Designing a nanobody against a Bacillaceae polyketide cyclase/dehydrase

The surface our nanobody covered was made of a helix, neighbouring strands and the loops beside them, on a polyketide cyclase/dehydrase from Bacillaceae, or possibly one domain of it. All structures and binding effects here were computed, and it would take experiments to confirm them.

The target: MKFCFELLVNTSPEKVWKLYADVNRWYQWDSKLKKITLEGNFSIGSTGTIEVESQPLVPYEIVNVQENKSFCTKTTIPSFGEIYFNHEITKVYEKCTIKHTVELKDGKANEHSINLLKNLFSDVPKAVLSIKELVEN

The starting nanobody: QVQLVESGGGLVQPGGSLRLSCAASGFRLLFYDMYWVRQAPGKGPEWLSHMDALTGDTKYTDSVKGRFTISRDNAKNTLYLQMNSLKPDDTAVYYCVAVPIFNPDVKYWGQGTQVTVSS

Computed backbone of the complex, before any changes:
């Protein structure tokens, strides 16, 4: 199961990518972010931790990187499943769309896991809107 | 910061009942597996009950099964332990413990509340 939010943005994919590919820039568009770390480069297999207001510290791994197009991180819930945070930039002639997706894979769908995923997604639309505002000004 | 505060302990006669509360602040219970643990004088900790964050399933050790009930109220961000048919052997300090679903090696403990069962 998944939740996603998508906006058309009047910018180039490269401008959006600069906000993704440096995790220290995530503070500029994620207002709830308290702390983020990344061990090594922004590349497949690199790991780190993220801390968001009112949430536990979350370990993550980068599982996909396509420059100017997409990246995905994965967080494991041991003995339950995996949560994927996908970020896509799709070129639309002179503009692009930005799509952020939170997906639970291999985990059982029930009222509790649905509520978990809704909570993880709750700030995603605001973050996408903040990226739009940053790159269009 | 994760903070857990137990309350509702006290002196009770054998056969009596108590309801313990564990008020959580700085986090949402929905991200944590929750436990009740007790420690009697001169004994090691006994892990009594568990509530799974993502299934809602509950488990109990044999010594309390059928007498104790773990529950939570997500709106109040509070965990409960209803204790019925109390025995002198139930005398202990009772703790709630929170374990993050993303990193189960980490455990957060409350300060504990004393329960004393005696005539």

We number each chain sequentially, without an antibody scheme. At the start, the binder's CDR1 loop spanned the target's Gln55–Pro56 loop and the helix carrying Leu116, Asn119 and Leu120. CDR2 reached target Ile77, Phe80 and Leu116, while CDR3 lay across the strands. A script chose changes to the binder, and each variant was compared with its parent, the best design so far.

1. With Thr55 to Ser and Asn103 to Thr, predicted binding was stronger than the parent's. Binder position 55 only grazed target Asn110 and His112, before and after. In CDR3, Asn103 had no steady partner, whereas Thr103 rested against target Pro59. Threonine's methyl group may suit that nonpolar ring, although the changes came together. Both were carried forward.

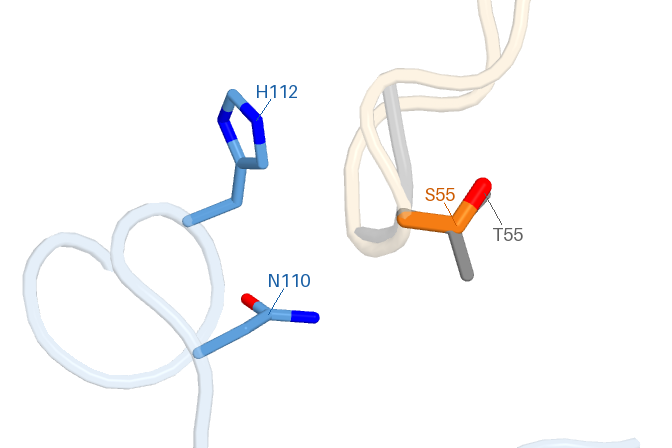
Thr55 to Ser near target Asn110 and His112, with the old side chain gray, the new one orange and target residues blue. Throughout, dashed lines are the polar contacts of just the one model drawn; the text goes by what most predictions agree on, which may be fewer bonds.

2. Modelling Phe31 to Arg with Leu54 to Ala suggested much poorer binding. No reliable placement was found for the binder. Phe31 had bridged the target's Pro56 loop and helix, and Leu54 had nestled against target Ile77, Phe80 and Leu116. Adding charge at one greasy site while shrinking the other probably removed considerable hydrophobic contact.

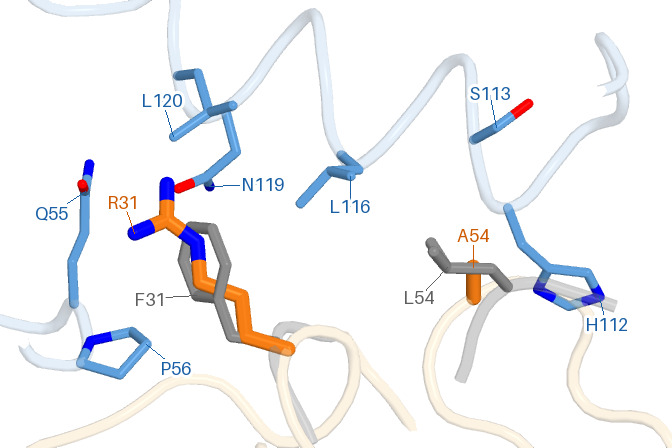
Leu54 to Ala and Phe31 to Arg, overlaid on the parent's pose, with target Gln55, Pro56, Leu116 and Leu120.

3. Leu54 to Gln with Gly56 to Tyr was likely to be very detrimental to binding. The model could not settle on a complex. Glutamine offered a polar amide to leucine's hydrophobic partners, and tyrosine added bulk where glycine had just brushed target His112. Either could have been responsible.

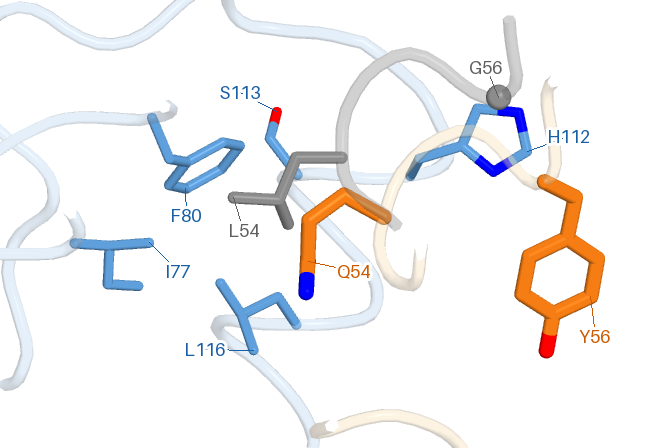
Leu54 to Gln and Gly56 to Tyr, with target Ile77, Phe80, His112 and Leu116.

4. Gly26 to Ala with Ile101 to Leu was predicted to leave binding about unchanged. Position 26 still skimmed target Ser54. Leu101 kept isoleucine's contact with target Ile77 but lost Leu116, while binder Leu54 picked up target Ser113. A similar aliphatic side chain seemed acceptable at 101, but the parent stayed.

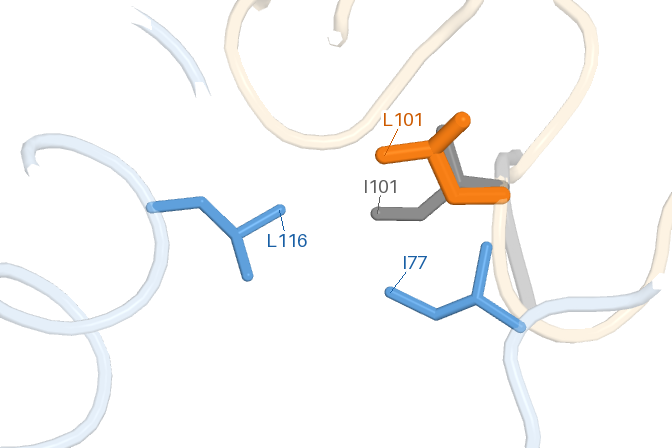
Ile101 to Leu, with target Ile77 and Leu116.

5. With Met34 to Leu and Ala53 to Val, computed binding seemed level with the parent's. Neither residue at 34 engaged the target steadily, and valine, like alanine, hardly reached target His112. These modest changes away from the main contacts were not kept.

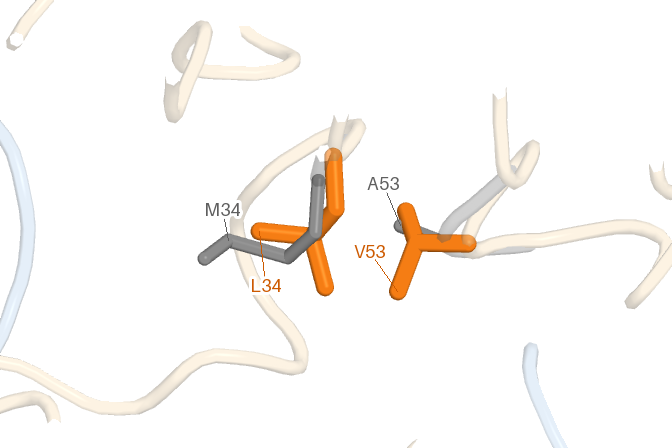
Ala53 to Val and Met34 to Leu, with no target residue near enough to draw.

6. For Ser55 to Leu with Phe102 to Ser, the calculation suggested far weaker binding. The binder's position became uncertain. Ser55 had been peripheral, but Phe102 had sat among target Pro56, Val58, Thr75, Ile77 and Ile83. A small polar serine could hardly cover that largely nonpolar patch, making it the likelier cause.

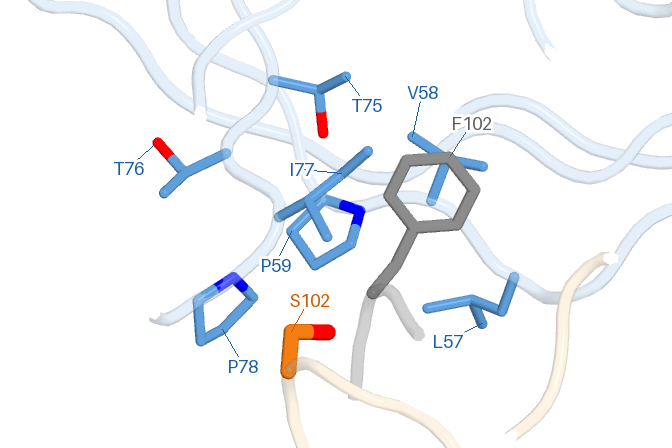
Phe102 to Ser, overlaid on the parent's pose, with target Val58, Thr75 and Ile77.

7. Tyr32 to Gln with Phe102 to Tyr was expected to harm binding severely. Again, no dependable complex emerged. Glutamine removed the ring that had leaned on target Pro56, while tyrosine brought a hydroxyl into Phe102's hydrophobic surroundings. Burying a hydroxyl without a partner is costly, though this pair could not show which change mattered.

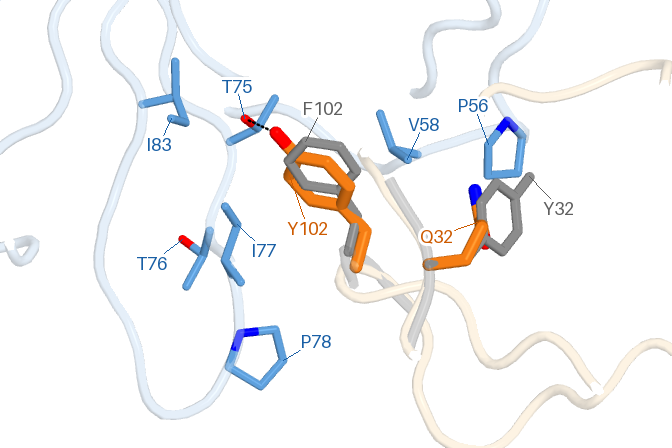
Phe102 to Tyr and Tyr32 to Gln, with target Pro56, Val58, Ile77 and Ile83.

8. Ala53 to Ser, Gly56 to Ala and Thr103 to Ser were together predicted to make a poorer binder. Ser53 stayed marginal, Ala56 pressed against target His112, and binder Pro100 met target Pro56. However, binder Arg72 lost its hydrogen bond to His112, and Ser103 only brushed target Leu57 and Pro59. That fitted a role for threonine's methyl group, without isolating it.

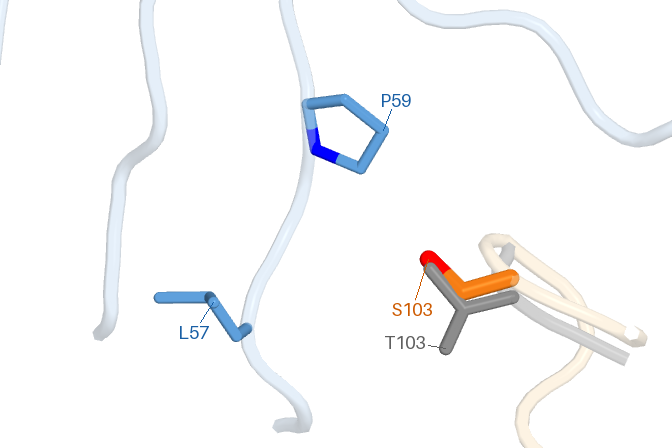
Thr103 to Ser, with target Leu57 and Pro59.

9. With Tyr32 to Phe and Leu54 to Tyr, modelled binding fell far below the parent's. The binder could not be placed with confidence. Phenylalanine preserved the ring that had met target Pro56, so suspicion fell more on position 54, where tyrosine may have been too bulky or polar for the space by target Ile77, Phe80 and Leu116.

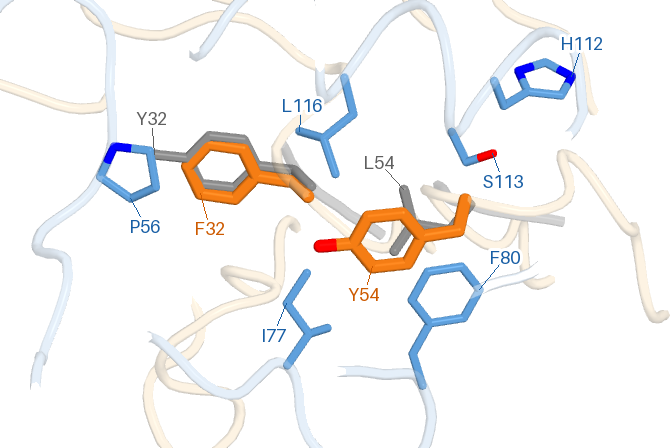
Leu54 to Tyr and Tyr32 to Phe, with target Pro56, Ile77, Phe80 and Leu116.

10. Modelling Tyr32 to Trp, Gly56 to Ala and Ile101 to Phe pointed to much poorer binding. No clear binding arrangement remained. Ala56 had been accommodated in variant 8, so the larger rings were likelier culprits, perhaps crowding target Pro56 or the space Ile101 had filled between target Ile77 and Leu116.

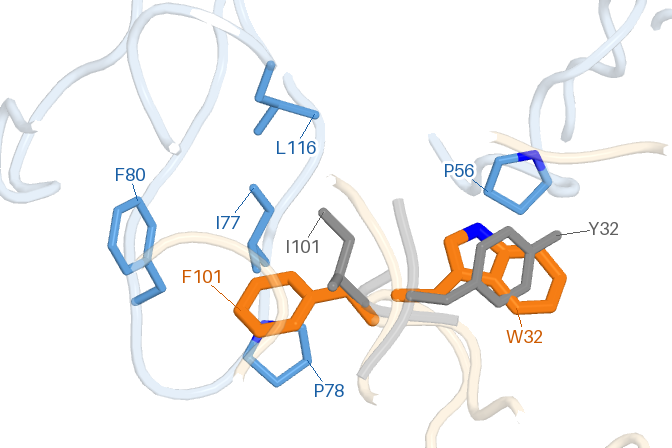
Ile101 to Phe and Tyr32 to Trp, overlaid on the parent's pose, with target Pro56, Ile77 and Leu116.

11. Gly26 to Ile with Phe31 to Tyr was likely, by the model, to benefit binding. Ile26 made a backbone hydrogen bond to target Ser54, and binder Phe27 settled onto target Ser54, Gln55 and Pro56. Tyr31 kept phenylalanine's partners except target Asn119. The closer fit of CDR1 apparently outweighed losing binder Arg72's bond to target His112 and binder Phe102's contact with target Ile83. This became the parent.

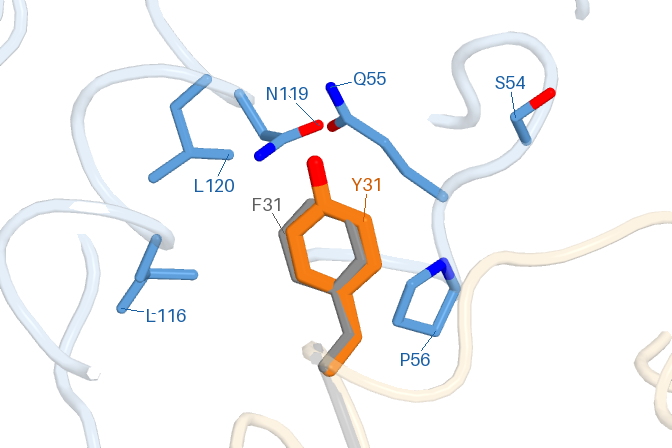
Phe31 to Tyr, with target Gln55, Pro56, Leu116, Asn119 and Leu120.

12. Ile26 to Gly, Tyr31 to Phe and Ser55 to Thr, all reversions, were predicted to weaken the binder. Positions 31 and 55 kept their partners, and binder Phe102 regained target Ile83. But the hydrogen bond from position 26 disappeared, as did Phe27's hold on the target loop, supporting the idea that this CDR1 arrangement mattered.

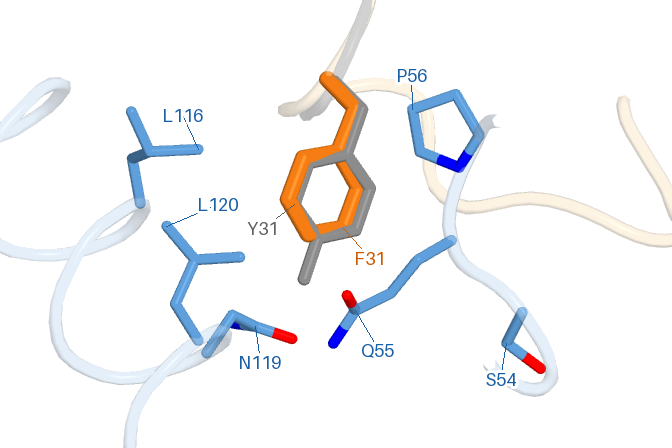
Tyr31 to Phe, with target Gln55, Pro56, Leu116 and Leu120.

13. With Arg28 to Lys, Asp52 to Pro and Val106 to Leu, predicted binding rose above the parent's. Lys28 kept arginine's backbone-to-backbone hydrogen bond with target Ser54, fitted closer against that residue and added a hydrogen bond to target Asn119, linking loop and helix. Positions 52 and 106 had no steady target contact before or after, but could have contributed through loop shape. All three changes were kept.

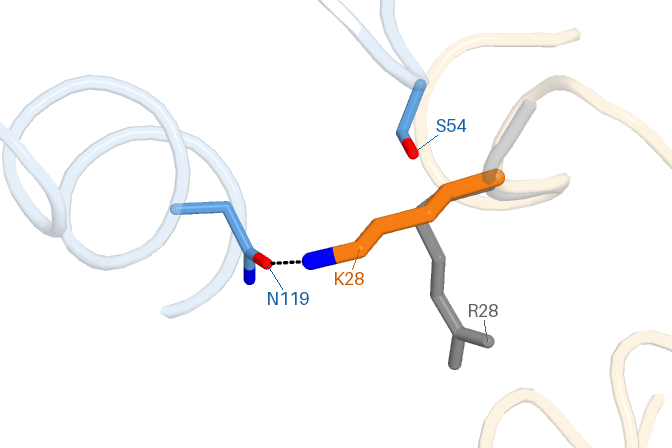
Arg28 to Lys, with target Ser54 and Asn119.

14. For Leu30 to Glu with Leu54 to Arg, the calculation suggested far poorer binding. It yielded no trustworthy complex. Both leucines had touched target Leu116, and Leu30 had also lain against target Asn119. Charged groups prefer water, so covering this hydrophobic part of the helix with them was probably costly.

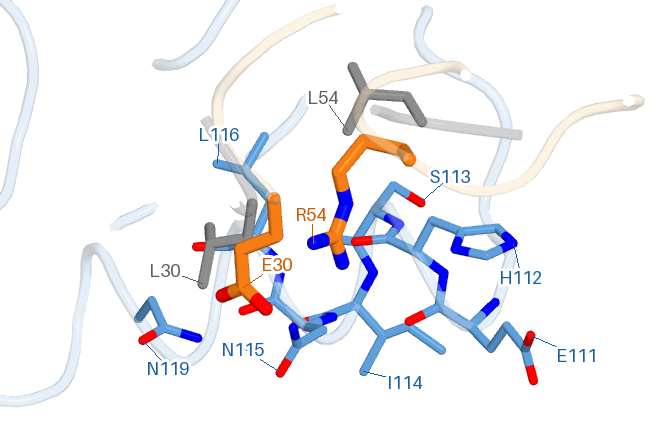
Leu54 to Arg and Leu30 to Glu, overlaid on the parent's pose, with target His112, Leu116 and Asn119.

15. Ile26 to Leu with Tyr31 to Trp was expected to be strongly detrimental. In this parent, Ile26 only grazed target Ser54, as did its replacement, and Tyr31 hydrogen-bonded to target Gln55. Trp31 bonded to the Ser54 backbone instead and reached target Asn119. Meanwhile, binder Phe27 lost target Ser54, binder Lys28 lost its Asn119 bond, and binder Pro100 left target Pro56. The larger ring may have displaced its neighbours.

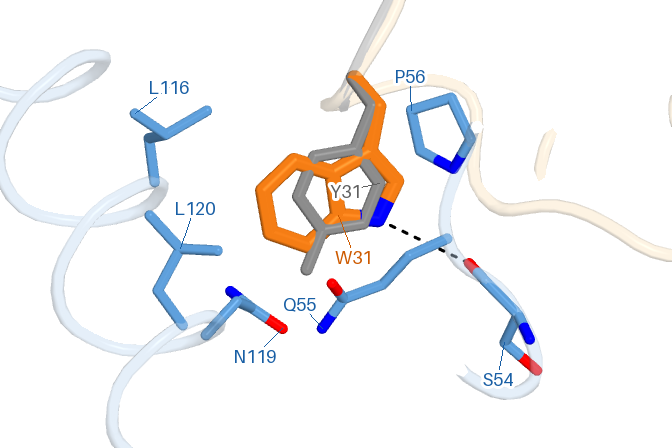
Tyr31 to Trp, with target Ser54, Gln55, Pro56 and Asn119.

16. Tyr31 to Phe with Tyr32 to Thr was predicted to leave a weaker binder. Phe31 retained the packing but, lacking a hydroxyl, lost the hydrogen bond to target Gln55. Thr32 made no steady contact where tyrosine had met target Pro56, and binder Phe102 also slipped off that proline.

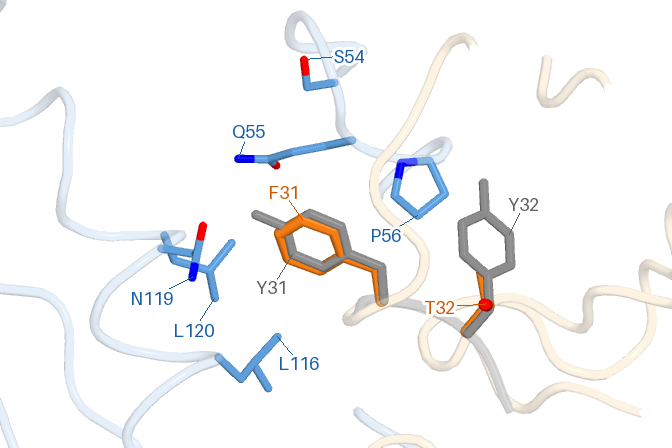
Tyr31 to Phe and Tyr32 to Thr, with target Gln55, Pro56, Leu116 and Leu120.

17. With Phe27 to Met and Ile101 to Ser, computed binding was much weaker than the parent's. The placement was too uncertain to read contacts. Methionine lacked the flat ring that had covered target Ser54 through Pro56, and serine was probably too small and polar to bridge target Ile77 and Leu116.

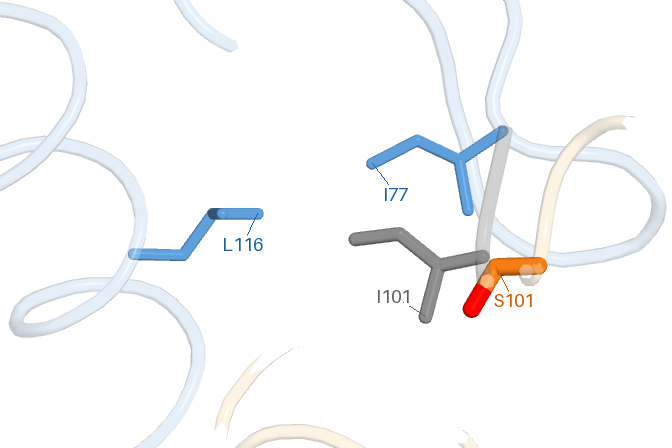
Ile101 to Ser, overlaid on the parent's pose, with target Ile77 and Leu116.

18. Modelling Leu30 to Ala with Tyr32 to Gly suggested a large loss of binding. No convincing complex formed. The changes stripped away side chains that had met target Leu116, Asn119 and Pro56, and glycine may also have loosened CDR1.

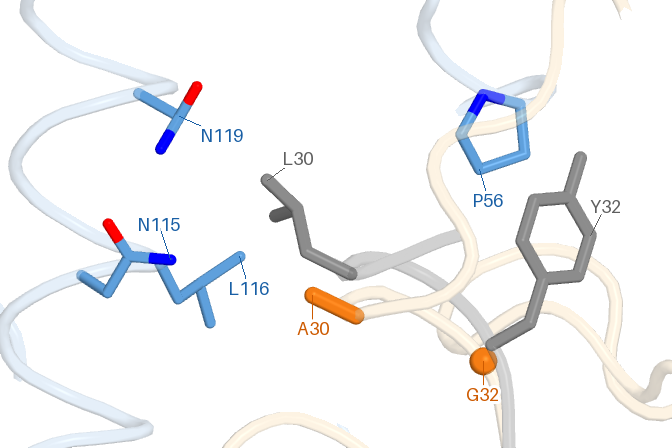
Leu30 to Ala and Tyr32 to Gly, overlaid on the parent's pose, with target Pro56, Leu116 and Asn119.

The best design was variant 13, which had a confidently modelled interface and was predicted to bind far better than the start. It carried Ile26, Lys28, Tyr31, Pro52, Ser55, Thr103 and Leu106.

Its sequence: QVQLVESGGGLVQPGGSLRLSCAASIFKLLYYDMYWVRQAPGKGPEWLSHMPALSGDTKYTDSVKGRFTISRDNAKNTLYLQMNSLKPDDTAVYYCVAVPIFTPDLKYWGQGTQVTVSS

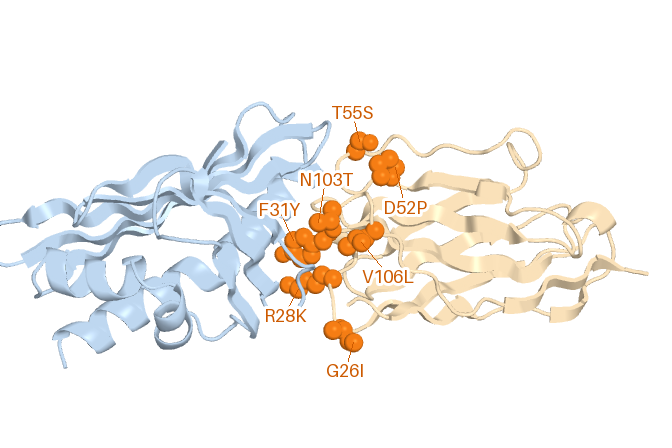
The final complex, with the target pale blue, the binder pale orange and side chains that differ from the start as orange spheres.

So what did this target want? Bearing in mind that changes always came in groups, the predictions favored a closely fitted hydrophobic centre. That meant leucines at binder positions 30 and 54 and isoleucine or leucine at 101, covering target Ile77, Phe80 and Leu116, with Phe102 over target Val58, Thr75 and Ile77. Around target Pro56, they favored the binder's aromatic Phe27, Tyr31 and Tyr32. At the edges, they favored binder Lys28 and Tyr31 hydrogen-bonding to target Ser54, Asn119 and Gln55, and binder Thr103 against target Pro59.

The predictions argued against charged, polar or much smaller side chains in the hydrophobic centre, and against larger rings at binder positions 31, 32, 54 and 101. They favored matching each side chain's size and shape to the space the target offered.